Interviewer: What surface does this binder cover?

Designer: A mostly helical face of a DUF2087 domain-containing protein from Pseudomonadota, where arginines lie beside nonpolar side chains and a stretch of loop. The binder is a helical minibinder of 68 residues. Every structure and binding outcome discussed here comes from computation, with no experimental measurement behind it.

Interviewer: The target sequence is: MICRESRERLALALRRYTVGRISNDELEDVEIDWRDRGAVAVKRMAWRLYSDMKRHYATDRHAIRGELRRTIAQWIVFLHSDDEYTWPEYSFNQTEDRLLDLVTLGWLNRRRERRWQEFTAAGEYWAWPFARGADLQAHAQKPRYFAGVSRS

The starting binder is: MYREALEKIERLVNEYDSGSRSAEEVLRELKALFARAVDIILDDDDASEAIALFPILSYTINKIEKQQ

Computed backbone of the complex, before any changes:
Amino acid sequence: MICRESRERLALALRRYTVGRISNDELEDVEIDWRDRGAVAVKRMAWRLYSDMKRHYATDRHAIRGELRRTIAQWIVFLHSDDEYTWPEYSFNQTEDRLLDLVTLGWLNRRRERRWQEFTAAGEYWAWPFARGADLQAHAQKPRYFAGVSRS
Amino acid sequence: MYREALEKIERLVNEYDSGSRSAEEVLRELKALFARAVDIILDDDDASEAIALFPILSYTINKIEKQQ
């Protein structure tokens, strides 16, 4: 199910957080319809970026830069689409991920940066939250449901 | 902006395909356009054109990089 209102609220909050206008707590408080799996998935992925940090603004040493800005922009592009979220709820071997969560409080940015580069090099996960690169590419040919774009 | 950006992307791709410019030079200019689109998506009240350009730039850059 797609909840347009939830996706628009989340996209606006992500934009405002990313440029330092609202805190991570305000982003976390955004209300979304839990039946929209895409909105839920993007909000949960954003939470993973800062879940172990105290309340902050994305400024100065917390400023969002480089490849992460591009990644968040891709999430916003998805939220302005009517694409369904089709990734499995749970499909990973959890042992290393749980250990990494425990160990990474001191290494979080380095581990995330290296993992991020590995995912972008692999190609398939680079399209997330889109299911495949082809789904992202379809919007290059038929842009729909983007802010300011007519549906007629 | 949207039409002008599309024309520039097309020119860059044609220059790459013809060999008149190197992949490195073309990618540098495409990535500069991409970064500008990303900045607009994140911080501009009217982001609709940049949102439409994002998939085009992402696809084009990725395709050229894969050929390297």
């Amino acid at each position: 199910m797609i909840c347009r209102e939830s996706r628009e609220r989340l996209a606006l909050a992500l934009r405002r957080y990313t440029v330092g206008r609202i805190s991570n707590d305000e982003l976390e408080d955004v209300e979304i319809d839990w039946r929209d799996r895409g909105a839920v998935a993007v909000k949960r992925m954003a939470w993973r970026l800062y879940s172990d940090m105290k309340r902050h603004y994305a400024t100065d040493r917390h400023a969002i830069r480089g490849e992460l800005r591009r990644t968040i922009a891709q999430w916003i592009v998805f939220l302005h689409s009517d694409d369904e979220y089709t990734w499995p709820e749970y499909s990973f071997n959890q042992t290393e991920d749980r250990l990494l969560d425990l160990v990474t409080l001191g290494w979080l940015n380095r581990r995330r940066e290296r993992r991020w580069q590995e995912f972008t090099a692999a190609g398939e996960y680079w399209a997330w939250p889109f299911a495949r690169g082809a789904d992202l590419q379809a919007h290059a040919q038929k842009p729909r449901y983007f802010a300011g774009v007519s549906r007629s | 902006m949207y039409r002008e950006a599309l024309e520039k992307i097309e020119r860059l791709v044609n220059e790459y395909d013809s060999g008149s410019r190197s992949a490195e030079e073309v990618l540098r200019e495409l990535k500069a356009l991409f970064a500008r689109a990303v900045d607009i998506i994140l911080d501009d009240d009217d982001a609709s054109e940049a949102i439409a350009l994002f998939p085009i730039l992402s696809y084009t850059i990725n395709k050229i990089e894969k050929q390297q």

Each trial is compared with the parent, the best design so far. What does I51W, in the binder's helix 3, do?

Designer: It is predicted to bind worse. I51 rests against the target's H80 and F146, and with tryptophan the binder cannot be placed reliably. The large ring may not fit there.

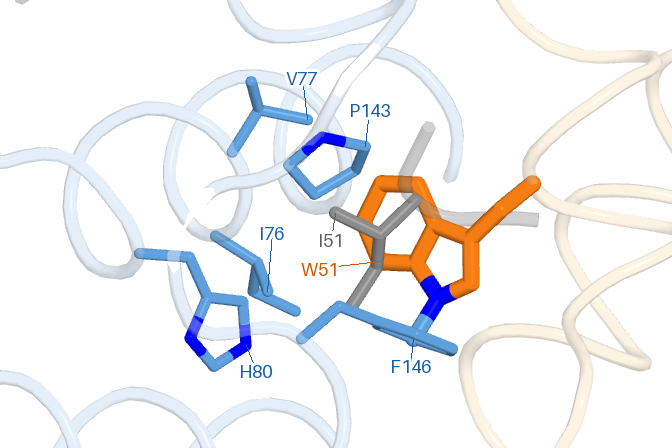
I51W near target H80 and F146, with the old side chain gray, the new one orange and target residues blue. Each close-up shows one of several predicted models, with close polar atoms joined by dashes; the discussion ignores those that don't recur across predictions.

Interviewer: And I41Q, in helix 2?

Designer: The prediction is for worse binding. I41 touches target A73 and I76 and makes a backbone hydrogen bond to target R15. The variant has no dependable binding arrangement, perhaps because a polar amide suits that nonpolar patch poorly.

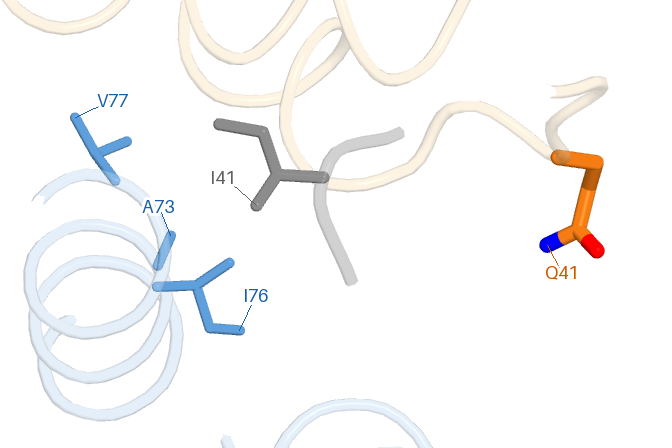
I41Q, overlaid on the parent's pose, near target A73, I76 and V77.

Interviewer: What about its neighbour, with L42N?

Designer: That is also predicted to bind worse, so the starting design remains the parent. L42 lies against target T18 and R69. Asparagine is more polar and probably cannot replace that packing, though the variant's placement is too uncertain to tell.

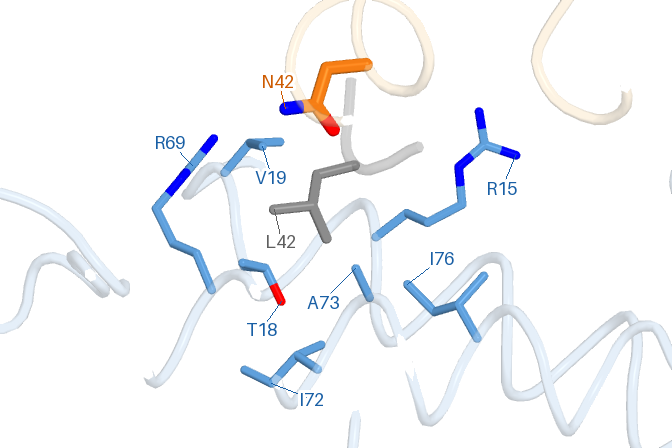
L42N, overlaid on the parent's pose, near target R15, T18 and R69.

Interviewer: How does F34R, in helix 2, fare?

Designer: It is predicted to bind far better and becomes the parent. Both side chains lean on target R70, and the new arginine brings a like charge close to it, which would normally be unfavorable. Elsewhere, binder Y59 gains contact with target G133, while binder I51 loses target H80. These contacts do not explain so large a gain.

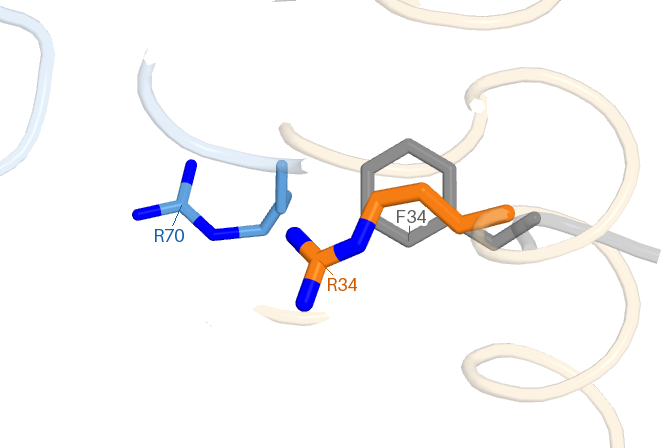
F34R beside target R70.

Interviewer: What happens with D43E and D44E together, where helix 2 runs into a loop?

Designer: Better binding is predicted, and both substitutions are carried forward. D43 touches target V19, whereas E43 forms a salt bridge with target R69. Position 44 keeps its backbone hydrogen bond to target R15. Glutamate's extra reach may help, but neither substitution is tested alone.

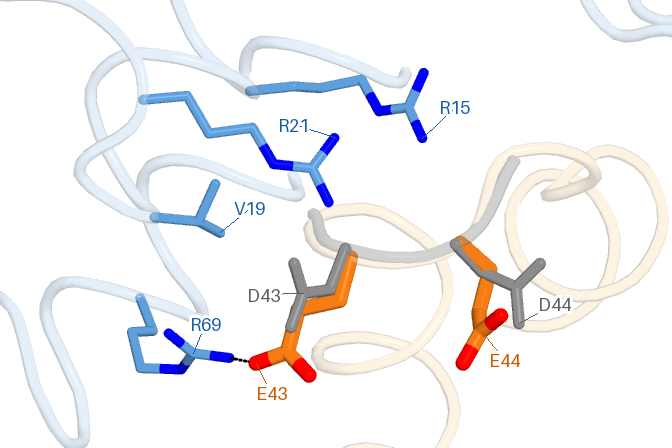
D43E and D44E with target R15, V19, R21 and R69.

Interviewer: And A23S in helix 2, paired with F54L in helix 3?

Designer: The pair is predicted to bind far worse. Position 23 has no lasting contact with the target in either form. F54 spans target R70, Q74 and V77, while leucine meets A73 and V77. Losing the ring's broad surface is the likelier cause, although this trial cannot separate the two substitutions.

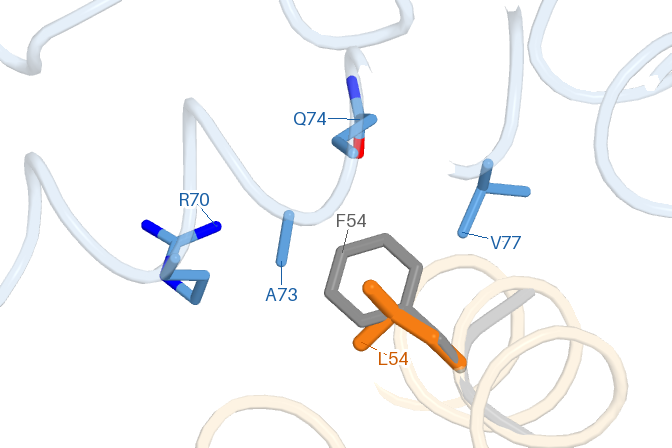
F54L with target R70, A73, Q74 and V77.

Interviewer: What does A52E do in helix 3?

Designer: Predicted binding is about the same, and the parent stays. A52 touches target P143 and F146, but glutamate finds no steady partner. Binder Y2 picks up target Y145, and binder P55 loses target A140. The alanine's contacts seem dispensable, or else their loss is offset.

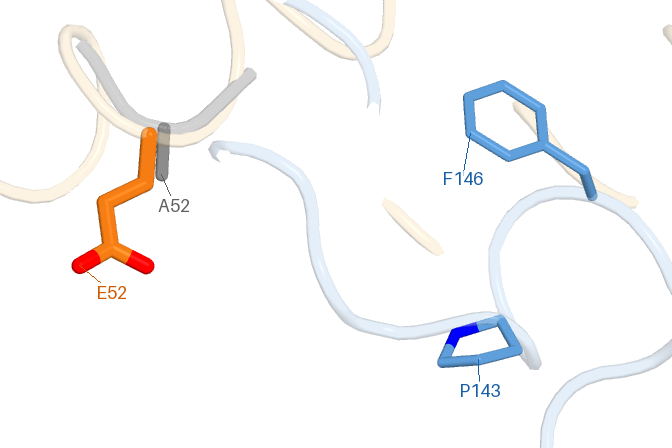
A52E near target P143 and F146.

Interviewer: How about I41F together with S48M, in helix 3?

Designer: This variant is predicted to bind far worse. F41 still meets target A73 and I76, but the backbone hydrogen bond to target R15 is gone. M48 touches target F146 just as serine does, and binder F54 gains target A73. Added bulk may shift the binder, but the blame cannot be assigned to either substitution.

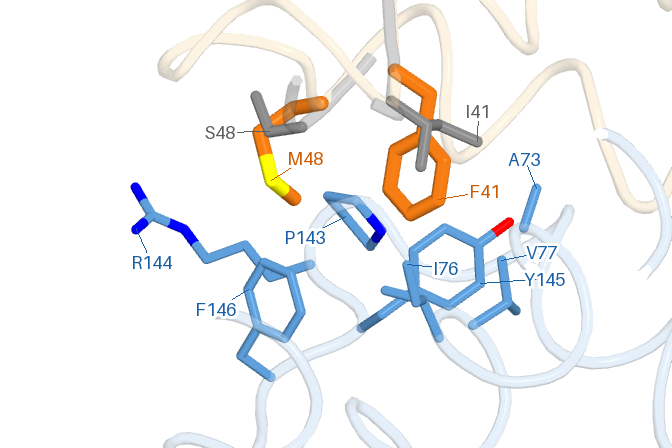
I41F and S48M with target residues including A73, I76 and F146.

Interviewer: What comes of P55R, in helix 3?

Designer: It is predicted to bind better, giving a new parent. Arginine keeps proline's contacts with target V77, L136 and A140, reaches F130, and forms hydrogen bonds to the target backbone at D135, L136 and A138. Its long stem can pack while its tip donates hydrogen bonds to carbonyl oxygens, which plausibly explains the gain. Removing a proline may also ease the helix. Elsewhere, binder D45 gains a salt bridge with target R15, and binder F54 adds target A73.

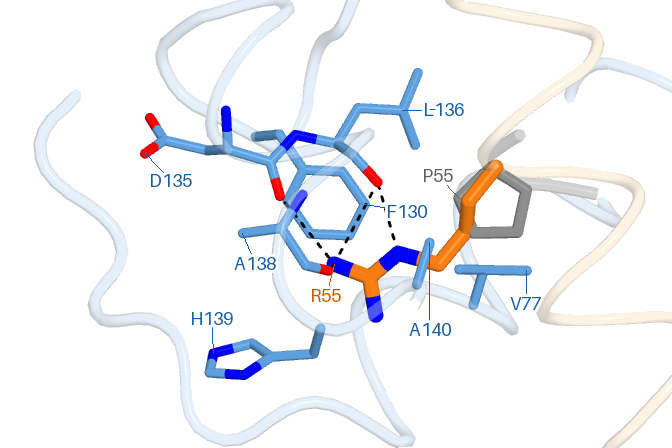
P55R with target V77, F130, D135, L136, A138 and A140.

Interviewer: And F54D?

Designer: Far worse binding is predicted. In this parent, F54 covers target R70, A73, Q74 and V77, and with aspartate no trustworthy complex emerges. A short, charged group probably cannot stand in for the ring, even with an arginine nearby.

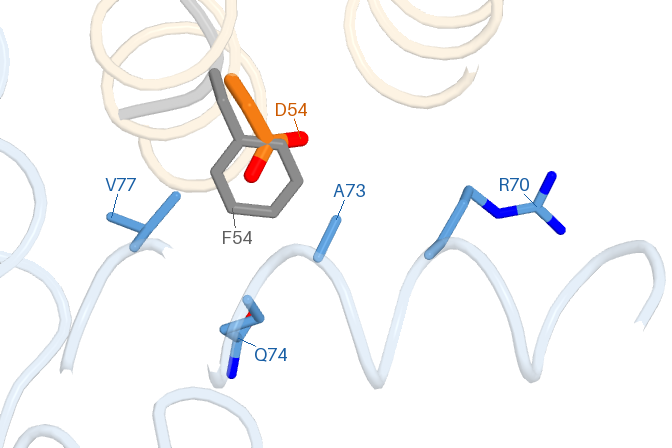
F54D with target R70, A73, Q74 and V77.

Interviewer: What about R21M, in the loop after the binder's helix 1?

Designer: It leaves predicted binding essentially unchanged and is not kept. Neither side chain is in steady contact with the target, which probably explains the indifference.

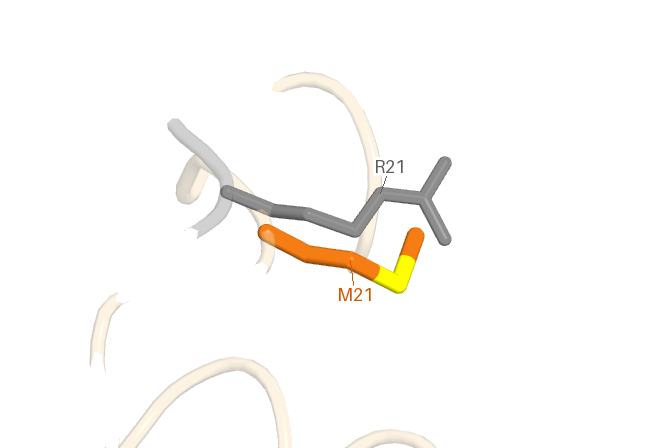
R21M, with no target residue close enough to be drawn.

Interviewer: How does F54W compare with the parent?

Designer: It is predicted to bind far worse. Tryptophan keeps target Q74 and V77 and reaches L136, but gives up R70 and A73. Being aromatic is apparently not enough, since the larger ring seems to sit differently on the target helix.

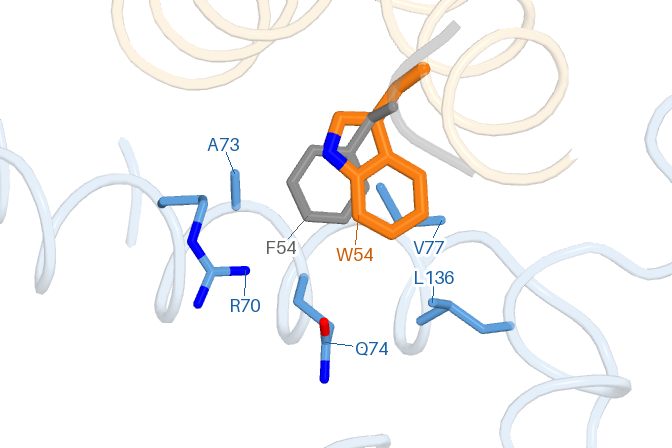
F54W with target R70, A73, Q74, V77 and L136.

Interviewer: And I56F, further along helix 3?

Designer: The variant is predicted to bind about as well as the parent, which stays. I56 touches target P143 and F146, and phenylalanine retains only F146. Binder Y59 also loses target G133. This spot appears to tolerate either nonpolar shape.

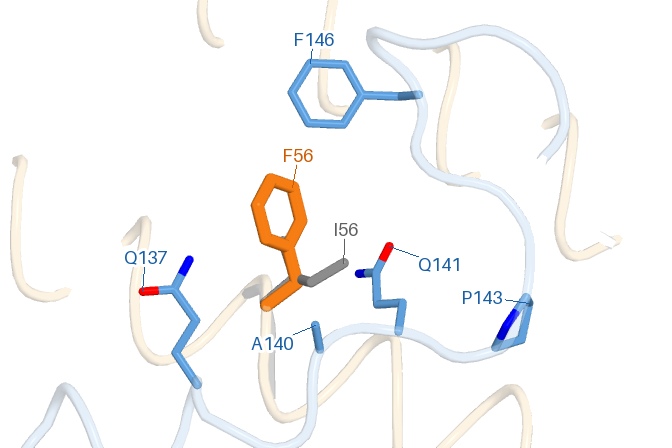
I56F near target A140, P143 and F146.

Interviewer: What does F54L do by itself?

Designer: On its own, it is predicted to bind far worse. Of the ring's target partners, leucine keeps only A73, and the salt bridge from binder D45 to target R15 disappears too. This supports the suspicion that F54L is the harmful part of the pairing with A23S, although the parent differs.

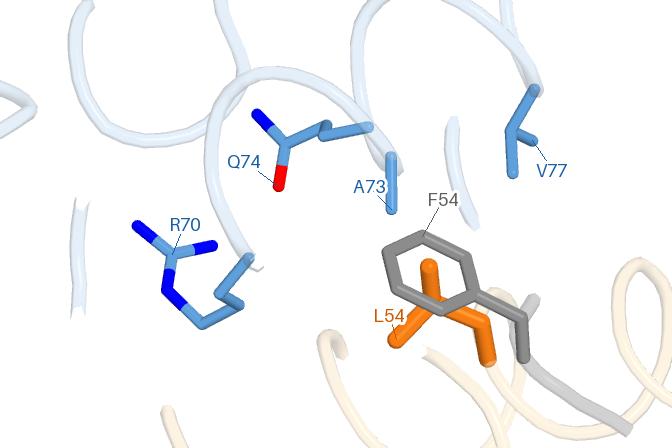
F54L as a single substitution, with target R70, A73, Q74 and V77.

Interviewer: What about Y2R, in helix 1?

Designer: There is no real change in predicted binding, so tyrosine stays. Y2 rests on target K142, while arginine only grazes A140 and Q141. The tyrosine's contact probably contributes little.

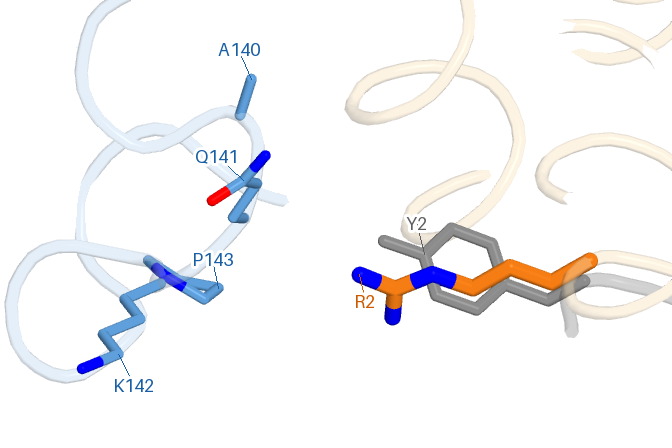
Y2R near target A140, Q141, K142 and P143.

Interviewer: How does I41Q fare in the current parent?

Designer: Here it is predicted to bind far worse. I41 now touches only target I76, yet glutamine again leaves the binder without a reliable placement. The same direction in two different parents suggests that this position needs a nonpolar side chain.

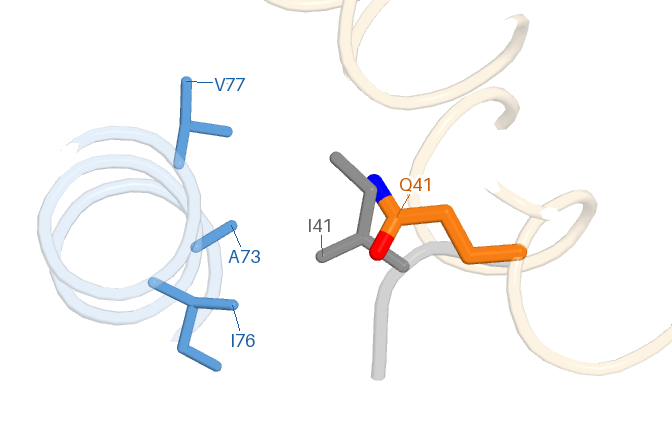
I41Q, overlaid on the current parent's pose, near target A73, I76 and V77.

Interviewer: And D39R in helix 2, with Y59K in helix 3?

Designer: Together they are predicted to bind far worse. In the parent, D39 forms a salt bridge with target R69, and Y59 lies against target G133 and Q137. The variant's position on the target is uncertain. Reversing the charge could repel R69, and lysine lacks tyrosine's flat packing surface, so either or both may be responsible.

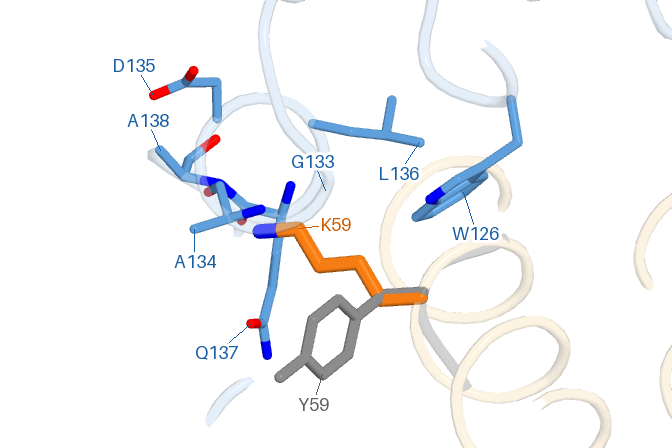
Y59K, overlaid on the parent's pose, near target W126, G133 and Q137.

Interviewer: Which design comes out best overall?

Designer: The one carrying F34R, D43E, D44E and P55R. It is predicted to bind far better than the start, and its interface is modelled with confidence. Its sequence is: MYREALEKIERLVNEYDSGSRSAEEVLRELKALRARAVDIILEEDDASEAIALFRILSYTINKIEKQQ

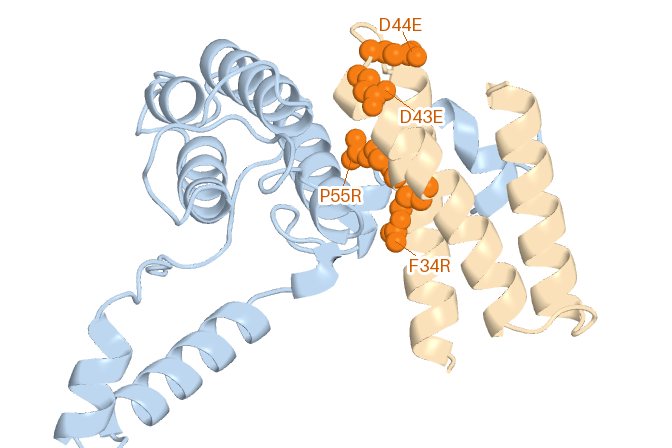
The whole final complex, with the target pale blue, the binder pale orange and the side chains that differ from the start as orange spheres.

Interviewer: So what does this target want from a binder?

Designer: The predictions favor closely fitted nonpolar side chains against the target helix that runs through R69 to H80. Phenylalanine at binder position 54 is the clearest preference, since smaller, larger and charged replacements are all predicted to bind far worse. Isoleucine at 41 and 51 and leucine at 42 are also favored over the alternatives tried.

Around that core, they favor acidic binder residues at 39, 43 and 45, facing target R69 and R15, though none of those salt bridges is tested in isolation. Arginine suits binder position 55, where it can reach the target's backbone. It is also favored over phenylalanine at 34, for reasons the contacts leave unclear.

Binder positions 2, 21, 52 and 56 tolerate the substitutions tried without gaining from them. What the predictions warn against is adding polarity or bulk to the nonpolar core, or trimming the ring at its centre.